Editing a minibinder against TsaE

The target is the tRNA threonylcarbamoyladenosine biosynthesis protein TsaE from Rhodospirillaceae: MKITVPSAAAFSFTAKSLTATQSLAQELSALADKGDVIALRGDLGMGKSAFARAFIQARAGVPIEVPSPTFTLVQTYELPSGLISHFDLYRLNDASDAYELGLDDAFGGITLIEWPERLGDGLPRDPLIIDFAPADAPDARKISLQGGTSWAGRLDFLRLKF

The starting design, a 64-residue minibinder, is the first template: RFVVLDIPRLRIIMNPREMSEPARRVDALSRRLDAGDATPGLLREFDEAVRALFRDRDEADPRR

Predicted starting complex, target first:
Amino acid sequence: MKITVPSAAAFSFTAKSLTATQSLAQELSALADKGDVIALRGDLGMGKSAFARAFIQARAGVPIEVPSPTFTLVQTYELPSGLISHFDLYRLNDASDAYELGLDDAFGGITLIEWPERLGDGLPRDPLIIDFAPADAPDARKISLQGGTSWAGRLDFLRLKF
Amino acid sequence: RFVVLDIPRLRIIMNPREMSEPARRVDALSRRLDAGDATPGLLREFDEAVRALFRDRDEADPRR
Repeated sequence: MKITVPSAAAFSFTAKSLTATQSLAQELSALADKGDVIALRGDLGMGKSAFARAFIQARAGVPIEVPSPTFTLVQTYELPSGLISHFDLYRLNDASDAYELGLDDAFGGITLIEWPERLGDGLPRDPLIIDFAPADAPDARKISLQGGTSWAGRLDFLRLKF
Repeated sequence: RFVVLDIPRLRIIMNPREMSEPARRVDALSRRLDAGDATPGLLREFDEAVRALFRDRDEADPRR
């Protein structure tokens, strides 16, 4: 008998290029809702920031500036559809500093978190976790998604498109 | 001790020890605006500094 596990749904696919990563972000932006947390894991250069940019631009529905998060900790976008907070925790020294960055307030909107492992146990119980890993070609990535009960139906939908 | 840059529709939080020259300029101009500085052209100067910051961030991005 399987004990209750936080992840209720998972799938993975190979993104042959950055275009596929951007398409995933666009699809997820349409499925995301207030209160959702999307955690982006992977090494530098695996496509996390490109995902975040595409997600935010698609959610905005109009052209907006989405500057690189390089050397920033949080970029919060006030969109007609609500707030999106993009955390890049690569340079975070202490997990407790995340609350000074407004992490609790961010959960009232949509929250994108790069390098979520810097928070330790700070994530809500049901984040969507996306892992970006190298694949067989230089531009290709293996993208793995997992989420709990609130994501199960949405991940089933996404699986049909990838 | 983080610096907050309040740009229309975008709020950026960063470590002051890692701020580039364009970021420091946006911070300085933002503080003048917050203090009620009515100097003619200040808003345009602020807009120009924000565009310079965005270019600087995109150019520094190893992920481009």

Nothing here is measured in a laboratory: the structures are predicted, and every effect is judged by computation from the modelled interface.

What does Arg11Leu do in the binder's second strand? It is strongly disfavored by the calculation. In the template, Arg11 forms a backbone hydrogen bond with the target's Thr76, while the mutant cannot be placed reliably on the target. Leucine has the same backbone groups, so that bond does not explain the loss. The edit is dropped.

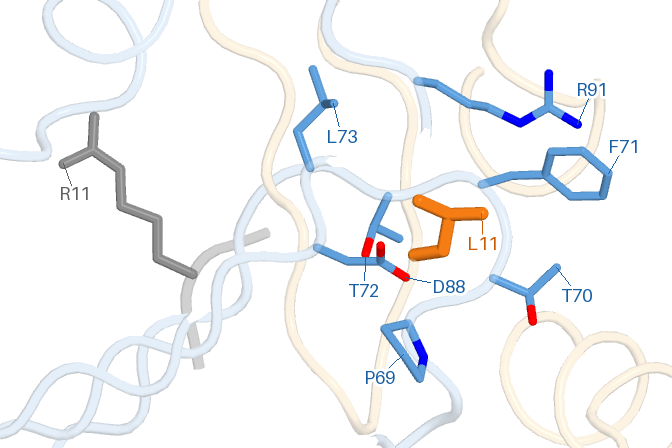
Arg11Leu laid onto the template's pose, with the old side chain gray, the new one orange and target residues blue, including Phe71, Thr72 and Leu73. Throughout, dashed lines are the polar contacts of just the one model drawn; the description keeps to bonds found in a majority of the models.

How does Asp61Ala fare in the binder's tail? It is expected to hurt. Asp61 rests against Ser68 in a target loop and hydrogen-bonds to it, whereas alanine makes no lasting contact. A methyl group cannot accept a hydrogen bond, so the tail probably loses an anchor. Asp61 stays.

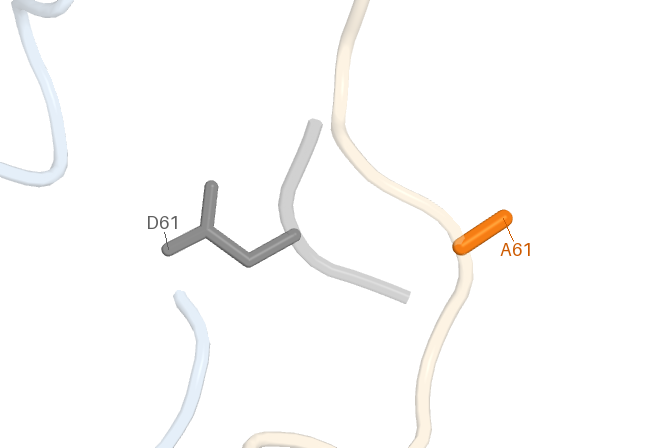
Asp61Ala, with the old binder laid onto the new pose and no target residue near enough to draw.

What happens when Phe2Trp and Glu18Asp are made together, both in binder loops? The calculation favors the pair. Like phenylalanine, the larger Trp2 lies against the target's Leu73, Asp97 and Leu101, though it gives up Glu100. Asp18 keeps the salt bridge to the target's Arg91 and also touches Phe71. Elsewhere, the binder's Ala60 meets Phe71, and its Ile13 leaves Leu101. The shorter acid may draw its loop closer to the target, but neither edit can be credited alone. This mutant becomes the template.

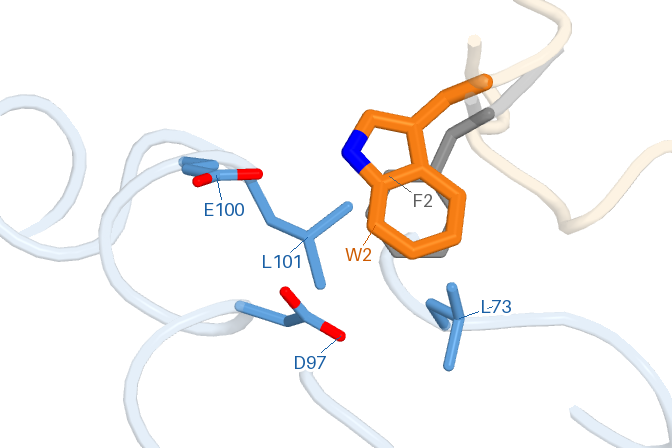
Phe2Trp beside the target's Leu73, Asp97, Glu100 and Leu101.

What is the effect of Arg9Gly, just before the binder's second strand? The prediction is essentially unchanged. Glycine makes the same backbone hydrogen bond to the target's Glu78 as arginine does, which suggests that the main chain does the work here. The template keeps Arg9.

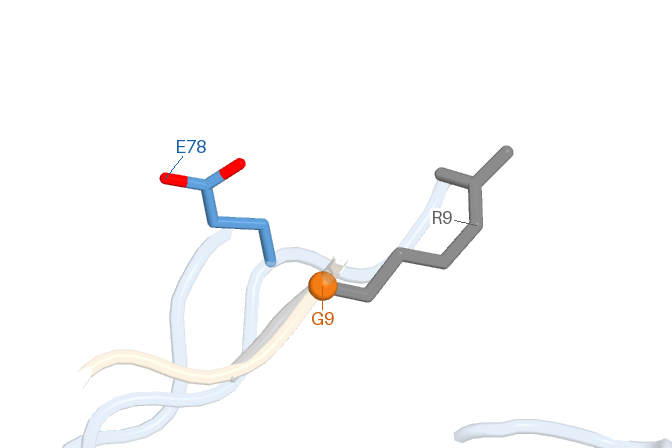
Arg9Gly beside the target's Glu78.

How is Ile7Tyr received in the binder's first strand? It is expected to hurt badly. Neither residue has a steady contact with the target, although the binder's Ala60 loses Phe71 and its Ile13 regains Leu101. Those shifts hardly explain so large a loss. Perhaps a bulky ring in place of a strand-friendly isoleucine disturbs the binder's own fold. The edit is not kept.

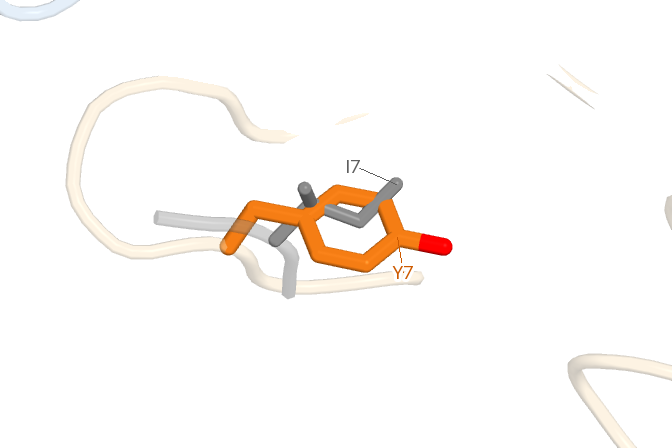
Ile7Tyr, with no target residue close enough to show.

What if Ile7Tyr is combined with Arg51Lys in the binder's second helix? This mutant is also heavily disfavored by the calculation. Neither position holds the target in the template, yet the mutant has no dependable placement. The tyrosine is damaging enough alone to account for a poor result, so little is learned about Lys51. Both edits are left behind.

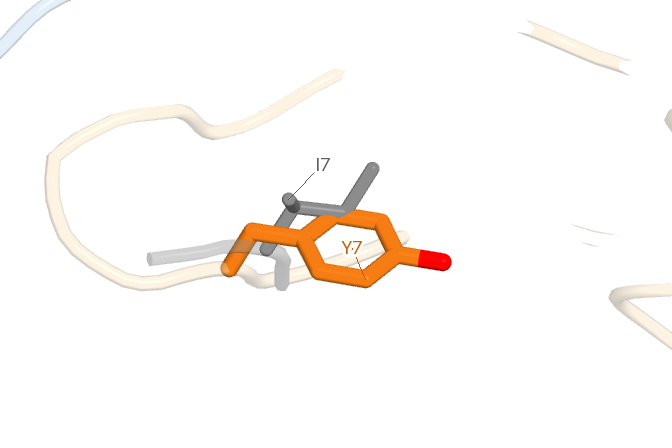
Ile7Tyr in the double mutant, with no target residue within drawing range.

Where does Asp37Glu, in a binder loop, leave the design? The calculation rates it about level with the template. The edit lengthens the side chain but preserves its charge, and neither acid engages the target. The binder's Ile13 again picks up the target's Leu101, with no evident benefit. Asp37 remains.

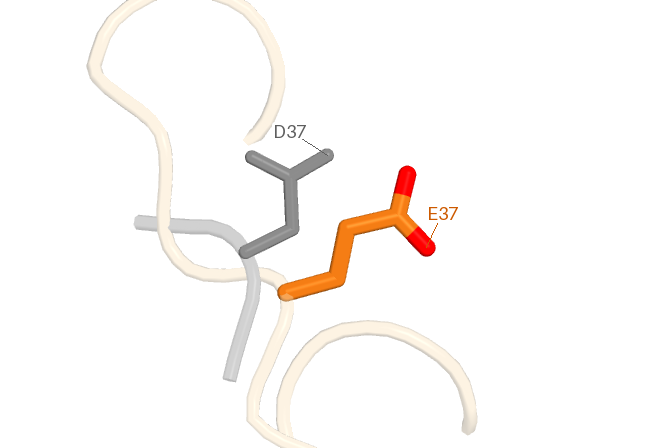
Asp37Glu, with no target residue nearby to draw.

What comes of Leu10Ile with Arg11Ile in the binder's second strand? Together they are expected to hurt a great deal. In the template, Leu10 nestles against the target's Pro67, Gln75 and Tyr77 while Arg11 pairs with Thr76, but the mutant finds no trustworthy position. Isoleucine branches closer to the backbone and may fit Leu10's site poorly. However, both mutants that make position 11 hydrophobic fare very badly, so either edit could be responsible. Neither is retained.

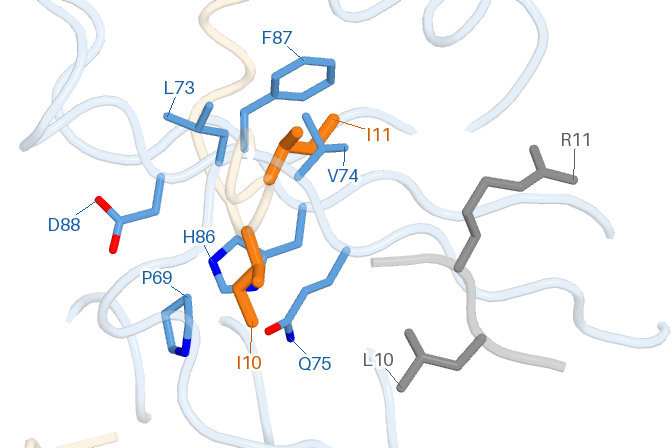
Leu10Ile and Arg11Ile laid onto the template's pose, near target residues including Leu73, Val74 and Gln75.

How does the binder respond to Asp18Trp? The calculation strongly disfavors it. Tryptophan still touches the target's Phe71 and Arg91 but cannot form aspartate's salt bridge. Farther away, the binder's Asp58 and Asp61 lose their hydrogen bonds to the target's Ser68, and Ala60 leaves Phe71, although Ile13 gains Leu101. Either the missing charge or the added bulk could be unsettling the interface. The template keeps Asp18.

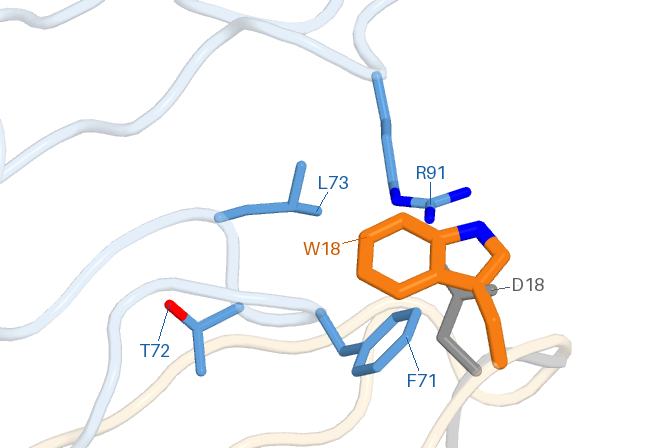
Asp18Trp with the target's Phe71, Thr72, Leu73 and Arg91.

What about Asp58Asn in the binder's second helix, with Arg64Lys at the end of its chain? The pair is expected to make little difference. Asn58 loses the salt bridge to the target's Arg53 but preserves the hydrogen bond to the Ser68 backbone. Neither residue at position 64 makes a stable contact in this comparison. The Arg53 bridge thus appears dispensable, and the template is unchanged.

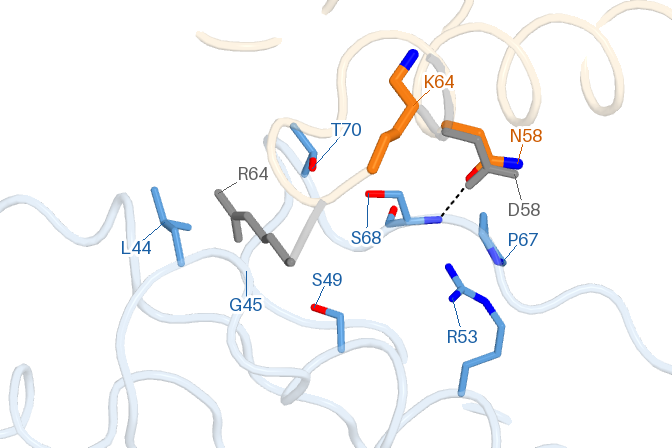
Asp58Asn and Arg64Lys with target residues including Ser49, Arg53, Ser68 and Thr70.

What does Asp18Asn do to the design? It is expected to hurt severely. Asparagine stays against the target's Phe71 but loses Arg91 altogether, and the more distant contacts shift just as they do with tryptophan, including the lost hydrogen bonds to the target's Ser68. Since asparagine is nearly the size of aspartate, the missing negative charge is the likeliest cause in both mutants. Asp18 is retained.

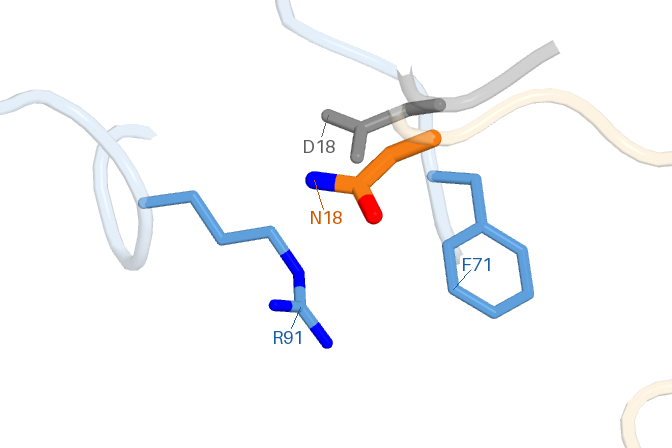
Asp18Asn with the target's Phe71 and Arg91.

How does Leu10Val turn out in the binder's second strand? It is disfavored by the calculation. Valine still meets the target's Gln75 and Tyr77 but no longer reaches Pro67. Being a carbon shorter than leucine, it probably leaves part of this site unfilled. Leu10 stays.

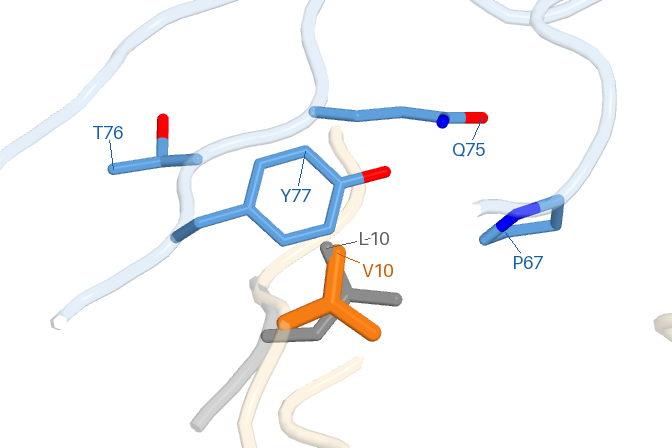
Leu10Val against the target's Pro67, Gln75, Thr76 and Tyr77.

What follows from Arg9Val together with Ala60Glu, at the end of the binder's second helix? The calculation disfavors this mutant by a wide margin. Val9 keeps the backbone bond to the target's Glu78, whereas Glu60 loses alanine's contact with the target's Phe71. A long, charged side chain may suit that aromatic surface poorly. Still, tolerance of glycine at position 9 does not clear the branched valine, so the blame is unresolved. Neither edit goes forward.

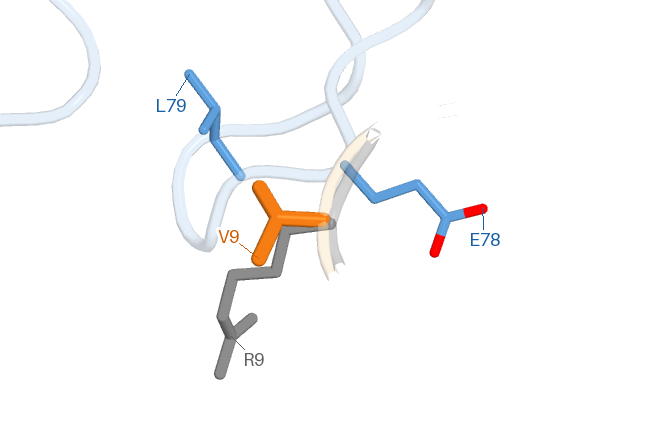
Arg9Val beside the target's Glu78 and Leu79.

How do Leu10Asn and Arg57Lys, in the binder's second strand and second helix, fare together? They are expected to do considerable harm. The template's Leu10 sits against the target's Pro67, Gln75 and Tyr77, and its Arg57 against Ser68, but the mutant's position is too uncertain to assign contacts. A small polar amide plausibly makes a poor substitute for leucine, though the lysine may contribute too. Both edits are discarded.

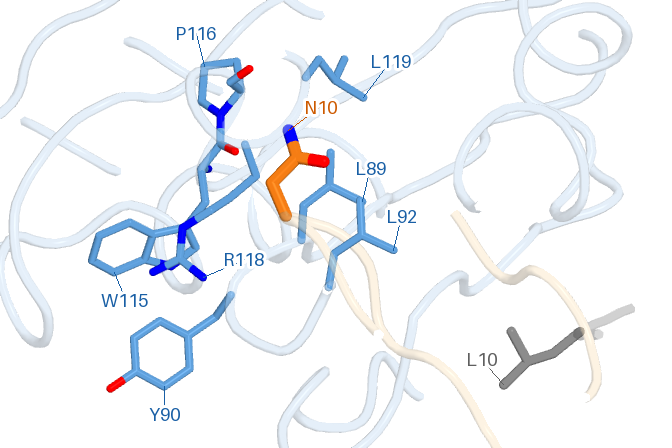
Leu10Asn laid onto the template's pose, near target residues including Leu89, Tyr90 and Trp115.

What is the result of Arg57Leu in the binder's second helix? It is favored by the calculation. Where the template's arginine leans on the target's Ser68, leucine settles against Pro67 and Thr72. The proline ring and threonine methyl offer nonpolar surface, which probably suits a compact hydrophobic side chain better than a long, charged one. The gain comes even though the binder's Ile12 loses touch with the target's Gln75. This mutant becomes the template.

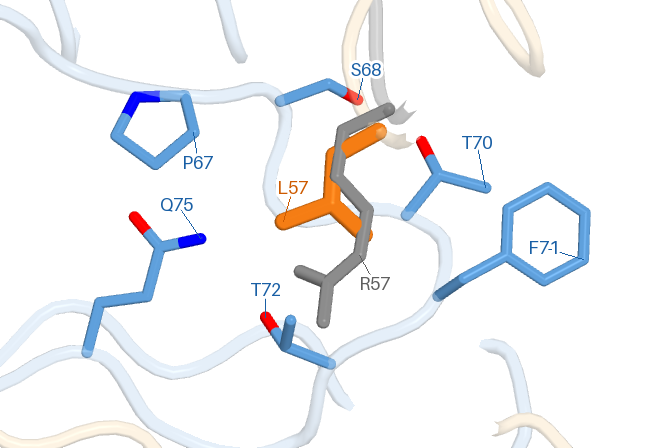
Arg57Leu with the target's Pro67, Ser68, Thr70, Phe71, Thr72 and Gln75.

What do Arg1Gly and Trp2Phe do at the start of the binder's chain? They are expected neither to help nor to hurt appreciably. Arg1 forms salt bridges with Asp97 and Glu100 on a target helix, whereas glycine only grazes Glu100. Phe2 keeps tryptophan's contacts with the target's Leu73, Asp97 and Leu101 and adds Glu100. Unless the edits offset each other, those bridges matter little and either ring will serve. The template keeps Arg1 and Trp2.

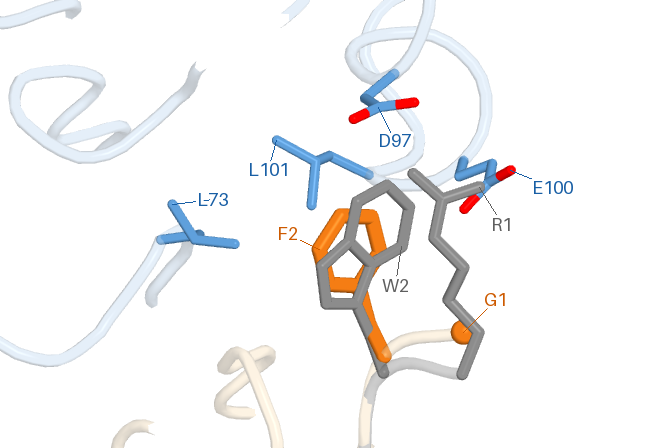
Arg1Gly and Trp2Phe beside the target's Leu73, Asp97, Glu100 and Leu101.

Which design comes out best overall? It carries Phe2Trp, Glu18Asp and Arg57Leu, has a confidently predicted interface, and is strongly favored over the starting design by the calculation. Its sequence is: RWVVLDIPRLRIIMNPRDMSEPARRVDALSRRLDAGDATPGLLREFDEAVRALFRDLDEADPRR

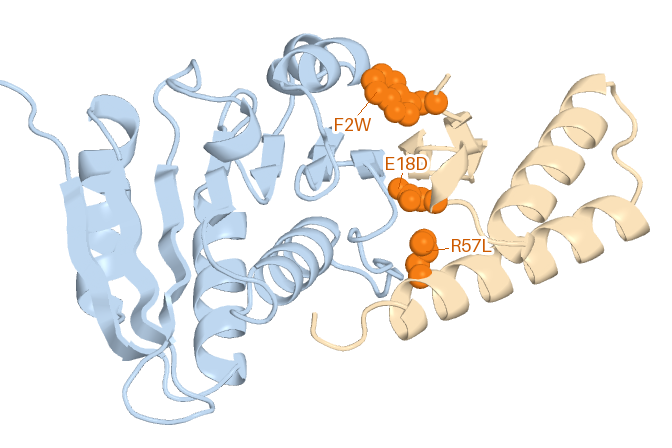
The final complex, with the target pale blue, the binder pale orange and the side chains that differ from the start as orange spheres.

What does this target want from a binder? The predictions favor backbone pairing of binder residues 9, 11 and 13 along the target strand from Leu73 to Glu78, supported by hydrophobic side chains. Leucine is preferred at position 10, where it reaches the target's Pro67, Gln75 and Tyr77, and at 57, against Pro67 and Thr72. The binder's Ile12, Ile13, Met14 and Phe54 add packing but are untested, and an aromatic ring at position 2 covers the target's Leu73 and Leu101.

Among polar contacts, the predictions favor an acid at binder position 18, aspartate in the best design, to pair with the target's Arg91. They also favor Asp61, which hydrogen-bonds to the target's Ser68 at first and to Thr70 in the final model. The salt bridges from binder positions 1 and 58 look less important. The binder's Arg64 ends up bridging to the target's Asp88 and Glu114, but its value in that arrangement is untested.

The predictions argue against removing the charge at binder position 18, shortening Leu10 or Asp61, making Arg11 hydrophobic, or putting tyrosine in place of Ile7. Keeping the small Ala60 beside the target's Phe71 is also prudent, though that evidence comes from a double mutant.